# Mutating a nanobody against ribosomal protein S3AE

The starting design was a 120-residue nanobody set against helices and adjoining loops of ribosomal protein S3AE from Pseudomonadota, possibly a single domain of it. Every structure and binding effect described here was computed, not measured.

Target sequence: MLQALSFPIRKECPPGACTCNRELLLADPQADLRVLRLTREEEKRLIERIERVCSYAELLHVCERIQAQLGLTLKIAPGSNEVRTVRGLIIELEDRPGLCRKIRQSVPAAVRRCMDRHPEIVYAILDQHDLFRTG

Starting nanobody: QVQLVESGGALVQPGGSLRLSCAASGFTFSDDYMSWYRQAPGKEREWVAAINLFIDFTSYEDSVKGRFTISRDDARNTVYLQMNSLKPEDTAVYYCARHVGVDLSGPDYWGQGTQVTVSS

The predicted pose of the binder on its target:
């Protein structure tokens, strides 16, 4: 019984789609259980929050908050090809036990939709990467 | 310095209402997880409600759903707990709490608590 965890945790996964292996996480006494806070309702709210992002600075803040609240890395980086649009970016949510496949796909998709509305974010990412490569 | 100051605790009759306040300082209010806990005499402290200020999402322990509402006032850096239809079993010291750390063992910061007593 995990009632002492201080928070409600996800009791079920989306129908028909989950291979999250949450039982492996619950069996490990040293596991980071923060990802289990992400209930179905919280997933929806997180997607909505990501879709409201309108600047590069705000996107970085979202990445930091996902790390802080869920313990997950949202990776956003230029890909290995020379495509300088959102399609050329690697946008991936870290795959960990306890994280459902649907949210692993939905978060990057929401980031891409945000970038479609605000292409200056893509340019900011590419410019930042170019500065680090020439420095 | 992180500070959490609860207020609003009182003696009320069963069926009554009460609003608790948690004034917060020393951290970025709009980005955090904030919670209310309570501790009845002789019992362990238990979670009551939480608000994820980043995504504006609230959650409640089953026994208080429909009776308690957690809310925020960003201008005052304050979280509230509106408690309606109070029952004697709601009698406890209520604590405001903030979560910062990487594990789920419990909150990192606590207020001093405010006493709520529901009695005829």
């Amino acid at each position: 019984m995990l009632q002492a965890l201080s928070f409600p945790i996800r009791k079920e996964c989306p129908p028909g789609a989950c291979t999250c292996n949450r039982e492996l996480l619950l069996a490990d006494p040293q596991a980071d259980l923060r990802v289990l806070r992400l209930t179905r309702e919280e997933e929806k709210r997180l997607i909505e929050r990501i879709e409201r992002v309108c600047s590069y600075a705000e996107l970085l803040h979202v990445c930091e908050r996902i790390q802080a609240q869920l313990g997950l890395t949202l990776k956003i980086a230029p890909g290995s090809n020379e495509v300088r649009t959102v399609r050329g970016l690697i946008i991936e949510l870290e795959d960990r036990p306890g994280l459902c496949r649907k949210i692993r796909q939905s978060v990057p998709a929401a980031v891409r939709r945000c970038m479609d509305r605000h292409p200056e974010i893509v340019y900011a990412i590419l410019d930042q990467h170019d500065l680090f490569r020439t420095g | 310095q992180v500070q959490l100051v609860e207020s609003g605790g009182a003696l009320v009759q069963p069926g009554g209402s009460l609003r608790l306040s948690c004034a917060a300082s020393g951290f970025t209010f709009s980005d955090d997880y904030m919670s209310w806990y309570r501790q009845a005499p002789g019992k362990e402290r238990e979670w009551v409600a939480a608000i994820n200020l980043f995504i504006d999402f609230t959650s409640y322990e089953d026994s208080v759903k429909g009776r308690f509402t957690i809310s925020r006032d960003d201008a005052r850096n304050t979280v509230y707990l509106q408690m309606n239809s109070l029952k004697p079993e709601d009698t406890a010291v209520y604590y405001c709490a903030r979560h910062v750390g990487v594990d789920l063992s419990g909150p990192d910061y606590w207020g001093q608590g405010t006493q709520v007593t529901v009695s005829s």

Numbering is sequential along each chain and follows no antibody scheme. In CDR2, binder F54 lay against target R49, V62, R65 and Q69, while binder I55 and F57 leaned on the helix bearing target E42 and R45. CDR1 made polar contacts with target H61, R65 and Q69. CDR3 met target F7, L33, R34 and R37, and the framework touched target S6 and P8. Each variant was compared with the parent sequence, meaning the best design up to that point.

## N to L at position 52

With N to L at position 52 applied, predicted binding was greatly reduced. This CDR2 asparagine had hydrogen-bonded to target Q69. Leucine is similar in size but cannot make that bond, which may explain why the variant could not be placed reliably on the target.

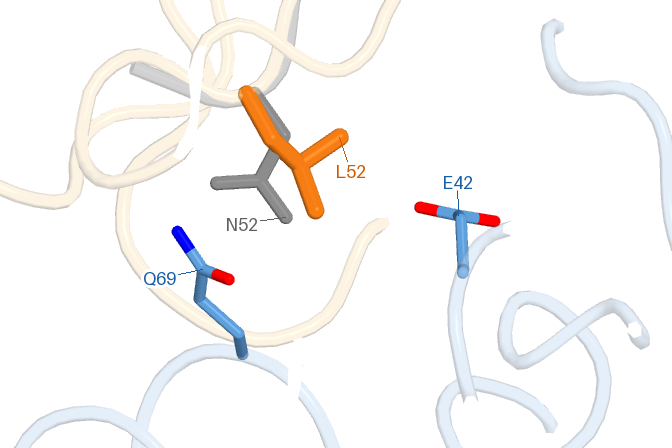
N to L at position 52 is overlaid on the parent pose near target E42 and Q69, with the old side chain gray, the new one orange and target residues blue. Each close-up shows one of several predicted models, with close polar atoms joined by dashes; some don't hold up in repeat predictions, and the text doesn't count them.

## F to E at position 54, V to E at position 102, L to I at position 104

In this binder, the three mutations sharply reduced modelled binding and left no dependable pose. Binder F54 had covered a helical patch, V102 had touched target R34, and L104 had met target L33, R34 and R37. Replacing the aromatic ring with a charge was plausibly costly, but no mutation was isolated.

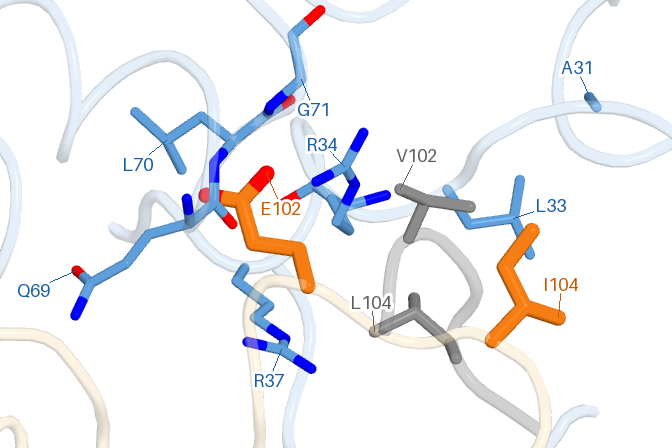
L to I at position 104 and V to E at position 102 are overlaid on the parent pose near target L33, R34 and R37.

## D to I at position 56

D to I at position 56 seemed to hurt predicted binding severely. The aspartate had bonded to target R45 through its backbone, which isoleucine also has, so contacts did not explain the variant's uncertain placement. A branched side chain may have suited the CDR2 turn poorly.

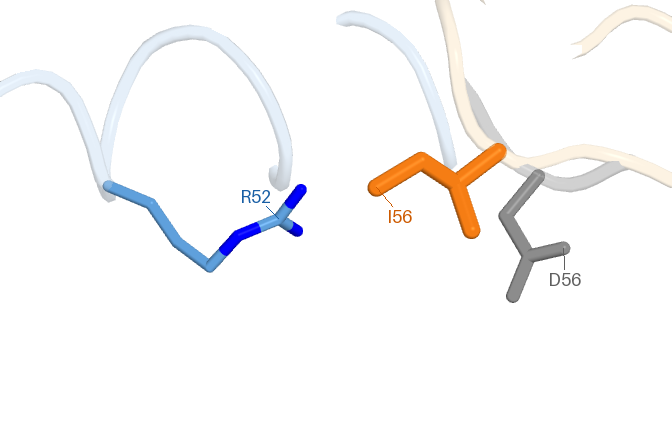
D to I at position 56 is shown with target R52.

## I to E at position 55

The variant with I to E at position 55 was classed by prediction as strongly affinity-reducing. Isoleucine had nestled among target E42, R45, L46 and R49, whereas glutamate gave no trustworthy pose. Despite the nearby arginines, this site apparently rewarded nonpolar contact over charge pairing.

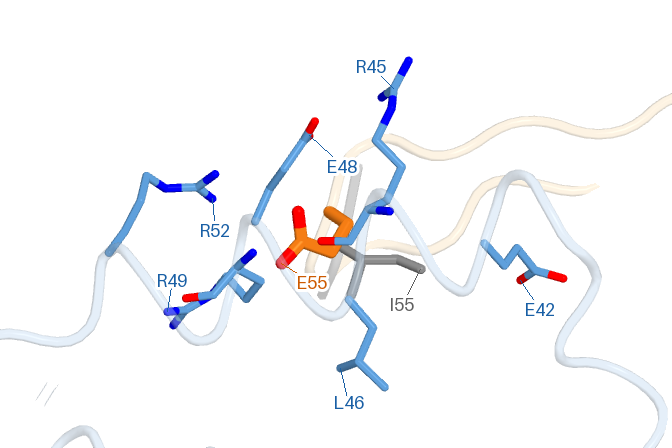
I to E at position 55 is overlaid on the parent pose near target E42, R45, L46 and R49.

## I to N at position 55

The sequence containing I to N at position 55 was predicted to bind far more loosely. Again, no reliable pose emerged. Because asparagine is neutral, the likely shared cause was lost hydrophobic contact with target L46 and the aliphatic stems of its neighbours.

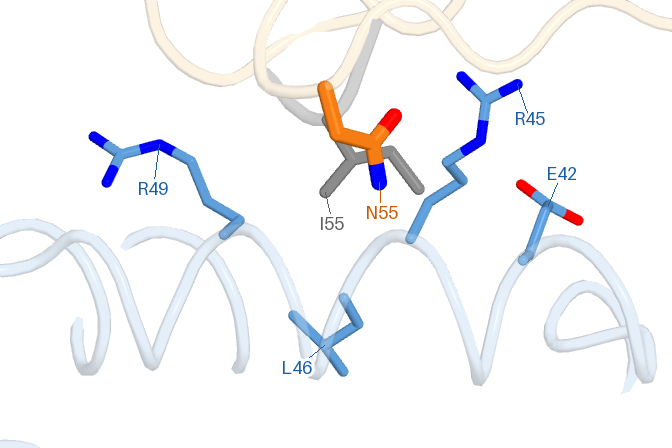
I to N at position 55 is overlaid on the parent pose near target E42, R45, L46 and R49.

## F to I at position 54, I to T at position 55, D to F at position 56

With these mutations in place, computed binding fell steeply. The original residues had together engaged the target surface around R45, R49 and R65, and their replacements could not be confidently positioned. The result fitted the sensitivity of binder positions 55 and 56, without showing which change mattered most.

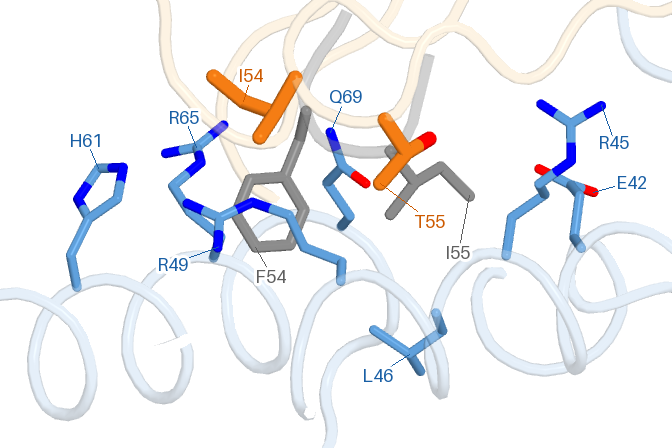
F to I at position 54 and I to T at position 55 are overlaid on the parent pose near target L46, R49 and R65.

## V to K at position 102

With V to K at position 102 applied, predicted binding was enhanced. Valine had touched target R34 and made a backbone hydrogen bond to it. Lysine lost that bond but reached both target R34 and D32, whose negative charge may have suited it. Binder W47 also gained contact with target F7. This variant became the parent sequence.

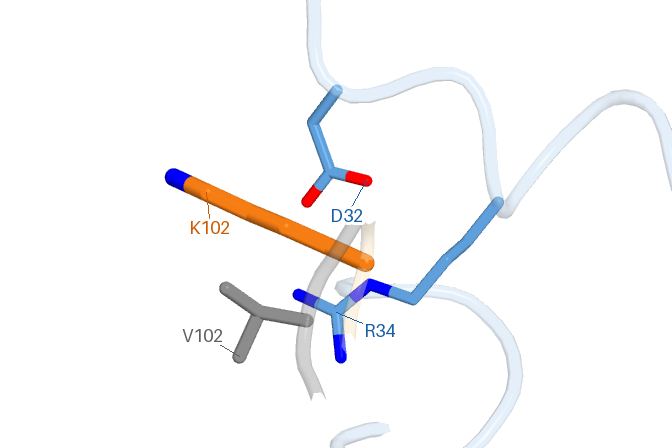
V to K at position 102 is shown with target D32 and R34.

## F to P at position 57

In this binder, F to P at position 57 reduced modelled binding. Proline kept contact with target E42 and R45 but not E41, and the backbone bond from binder D56 to target R45 disappeared. Its rigid ring may have constrained the neighbouring backbone.

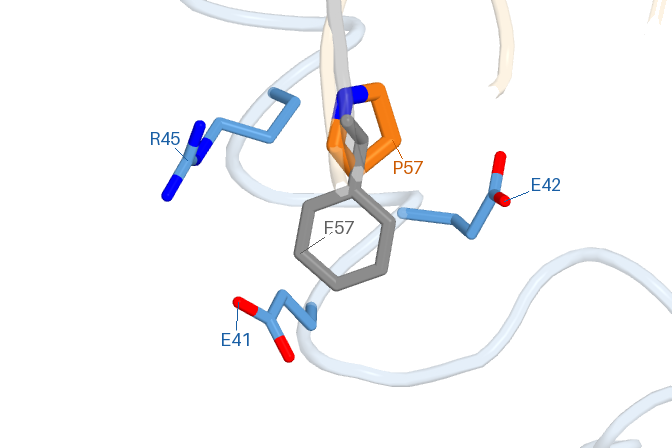
F to P at position 57 is shown with target E41, E42 and R45.

## F to S at position 54, D to H at position 103, G to N at position 106

These mutations seemed to hurt predicted binding badly, leaving the pose unresolved. Binder D103 and G106 had only grazed target R37 and S6, respectively, whereas F54 had made broad contact. Loss of the ring was the obvious suspect, although altered CDR3 shape could have contributed.

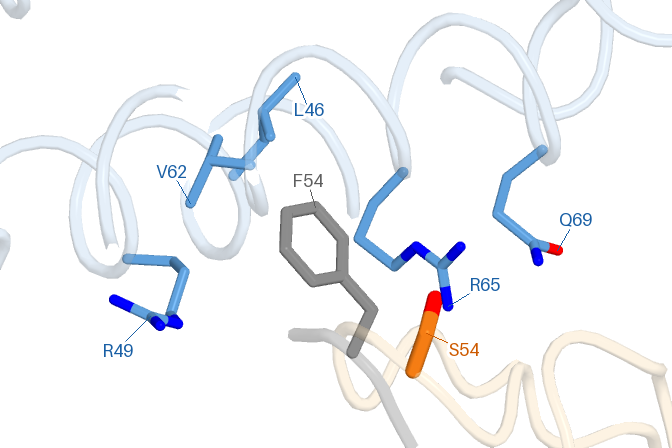
F to S at position 54 is shown with target L46, R49, V62, R65 and Q69.

## N to R at position 52, F to I at position 54, I to F at position 55

This combination was computed to be strongly affinity-reducing. Binder R52 exchanged the bond to target Q69 for a salt bridge with target E42 and a bond to the target R37 backbone. Binder I54 retained only target R65 and Q69, while F55 took over much of the former ring's site. Binder D31 and D56 lost backbone bonds to target Q69 and R45, respectively. The new contacts apparently did not repay the disruption.

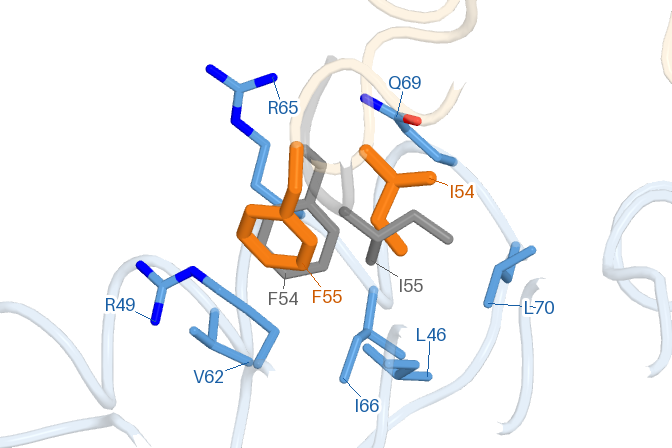
I to F at position 55 and F to I at position 54 are shown with target L46, R49, V62, R65 and Q69.

## K to P at position 102

The sequence containing K to P at position 102 was predicted to bind about as tightly as its parent. Proline kept contact with target D32 and traded target R34 for a bond between its backbone and that of target L33. Binder Y33 gained contact with target Q69. The changes seemingly balanced, and lysine was retained.

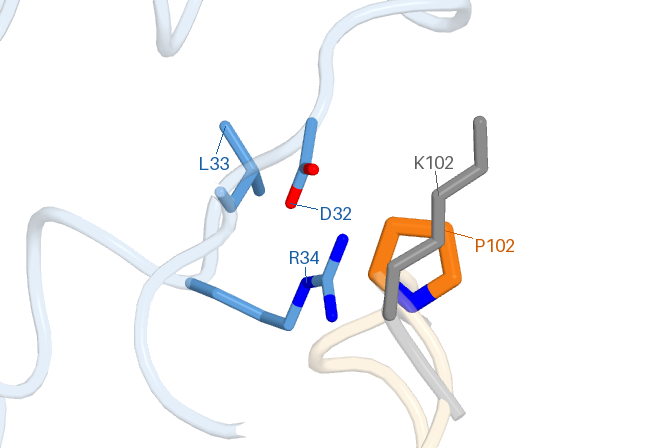
K to P at position 102 is shown with target D32, L33 and R34.

## D to N at position 31, F to Y at position 54, D to E at position 103

With these mutations in place, expected binding fell sharply, and no credible pose remained. Binder D31 had bonded to target H61, R65 and Q69. Removing its charge, or adding a hydroxyl to the binder ring beside target L46 and V62, might have been responsible, but neither was separated from the change at position 103.

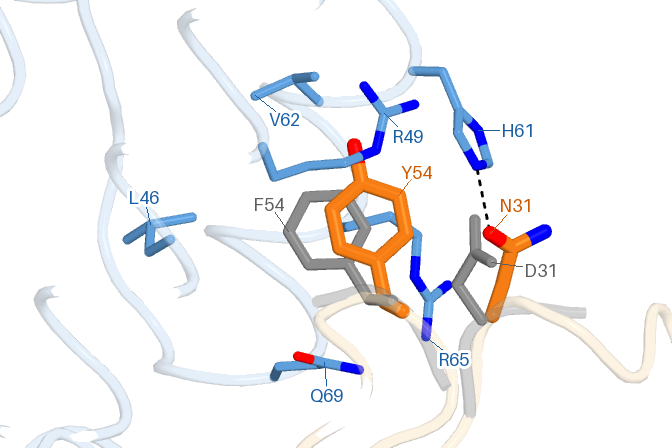
F to Y at position 54 and D to N at position 31 are shown with target L46, H61, V62 and R65.

## F to N at position 57, K to T at position 102, L to R at position 104

With these mutations applied, predicted binding was enhanced. Binder N57 added a hydrogen bond to target E42, and T102 still touched target D32. Where leucine had rested against target L5, F7, L33 and R37, binder R104 bonded to the backbone of target D28 and P29, a natural role for a long hydrogen-bond donor. Binder D103 gained a salt bridge with target R37 and contact with target F7, which binder W47 and H99 relinquished. All three mutations entered the parent sequence.

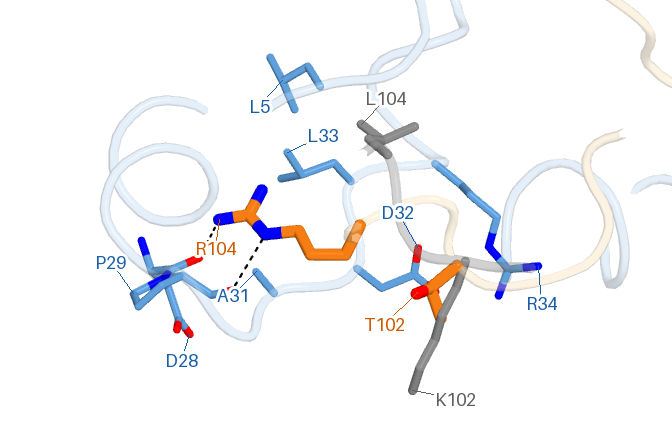
L to R at position 104 and K to T at position 102 are shown with target D28, P29, D32 and L33.

## D to T at position 31, I to L at position 55, R to S at position 104

In this binder, the three mutations reduced computed binding. Binder L55 kept isoleucine's partners, and T31 exchanged a bond to target H61 for one to target R65. The short S104 merely brushed target Q3 and L33, and binder D103 lost its hold on target F7 and R37. These CDR3 losses offered a likely, though unisolated, explanation.

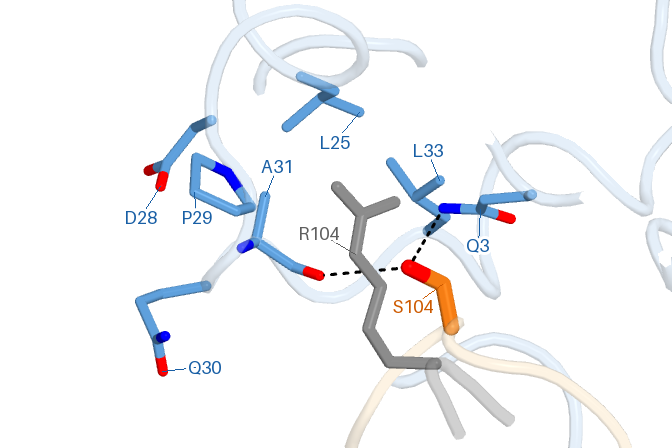
R to S at position 104 is shown with target Q3, D28, P29 and L33.

## N to S at position 57, T to K at position 102, R to L at position 104

These mutations seemed to hurt predicted binding. Binder S57 preserved the bond to target E42, and K102 touched target R34 instead of D32. Binder L104 met target L5, S6, F7 and L33, but arginine's loop bonds and the binder D103 salt bridge vanished, again suggesting a role for position 104.

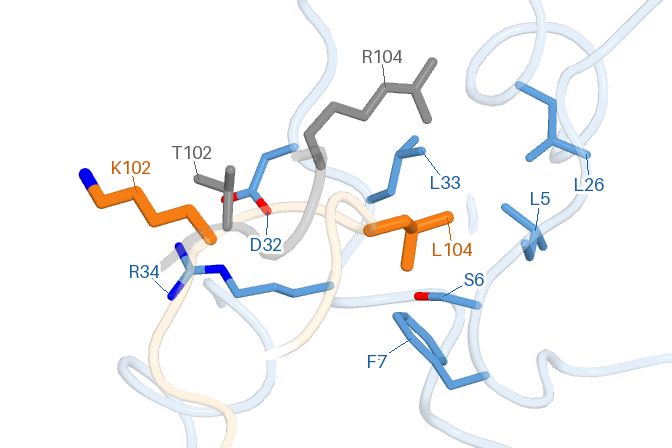
R to L at position 104 and T to K at position 102 are shown with target L5, F7, L33 and R34.

## R to L at position 104

Alone, R to L at position 104 was classed by prediction as affinity-reducing. Leucine touched target L5, L33 and R37, but its side chain could not bond to target D28 and P29. Binder D103 again lost target F7 and R37. This isolated arginine's advantage, which probably combined direct bonding with support for its neighbour.

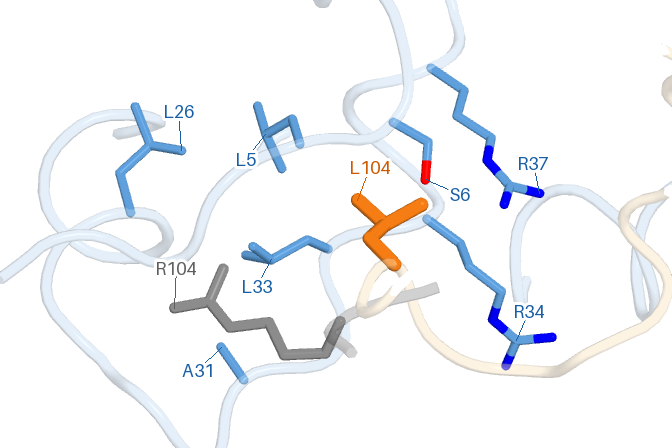
R to L at position 104 is shown with target L5, L33 and R37.

## Y to L at position 33

The sequence containing Y to L at position 33 was predicted to bind more tightly. In the parent, this CDR1 tyrosine touched target R37, while leucine reached target F7 as well. Binder Y37 shifted its hydrogen bond from the backbone of target S6 to that of L5, and binder R45 also met target L5. The smaller side chain may have let this target loop settle against the framework. The mutation was kept.

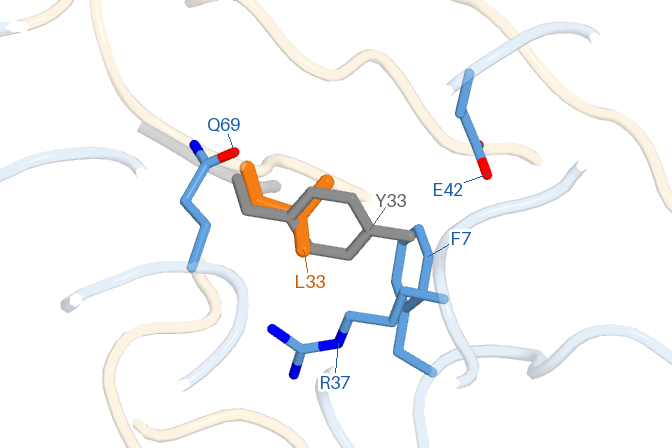
Y to L at position 33 is shown with target F7, R37, E42 and Q69.

## The resulting design

That variant was the best overall, with predicted binding far better than the start. It carried Y to L at position 33, F to N at position 57, V to T at position 102 and L to R at position 104.

Final nanobody: QVQLVESGGALVQPGGSLRLSCAASGFTFSDDLMSWYRQAPGKEREWVAAINLFIDNTSYEDSVKGRFTISRDDARNTVYLQMNSLKPEDTAVYYCARHVGTDRSGPDYWGQGTQVTVSS

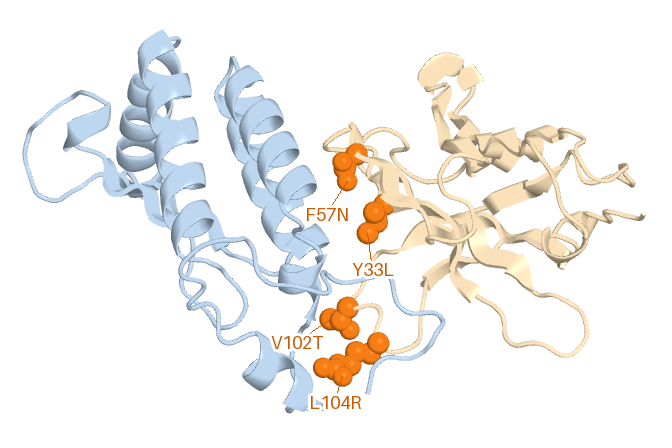
The final complex is shown with the target pale blue, the binder pale orange and side chains that differ from the start as orange spheres.

## What this target wants from a binder

The predictions favored a hydrophobic CDR2 tip, F54 and I55, against the target helices, flanked by N52 bonding to target Q69 and by D56. Binder D31 and D32 supplied polar contacts around target R65. Leucine was preferred to tyrosine at binder position 33, beside target F7, and arginine to leucine at position 104, within reach of the target backbone near P29. Binder position 102 accepted varied side chains, while N57 offered a bond to target E42 whose separate value was untested.

The changes to avoid were polar residues at binder position 55, leucine at 52, isoleucine at 56 and proline at 57. Every variant replacing F54 also had much weaker predicted binding, though always alongside other mutations, so keeping phenylalanine was the cautious choice.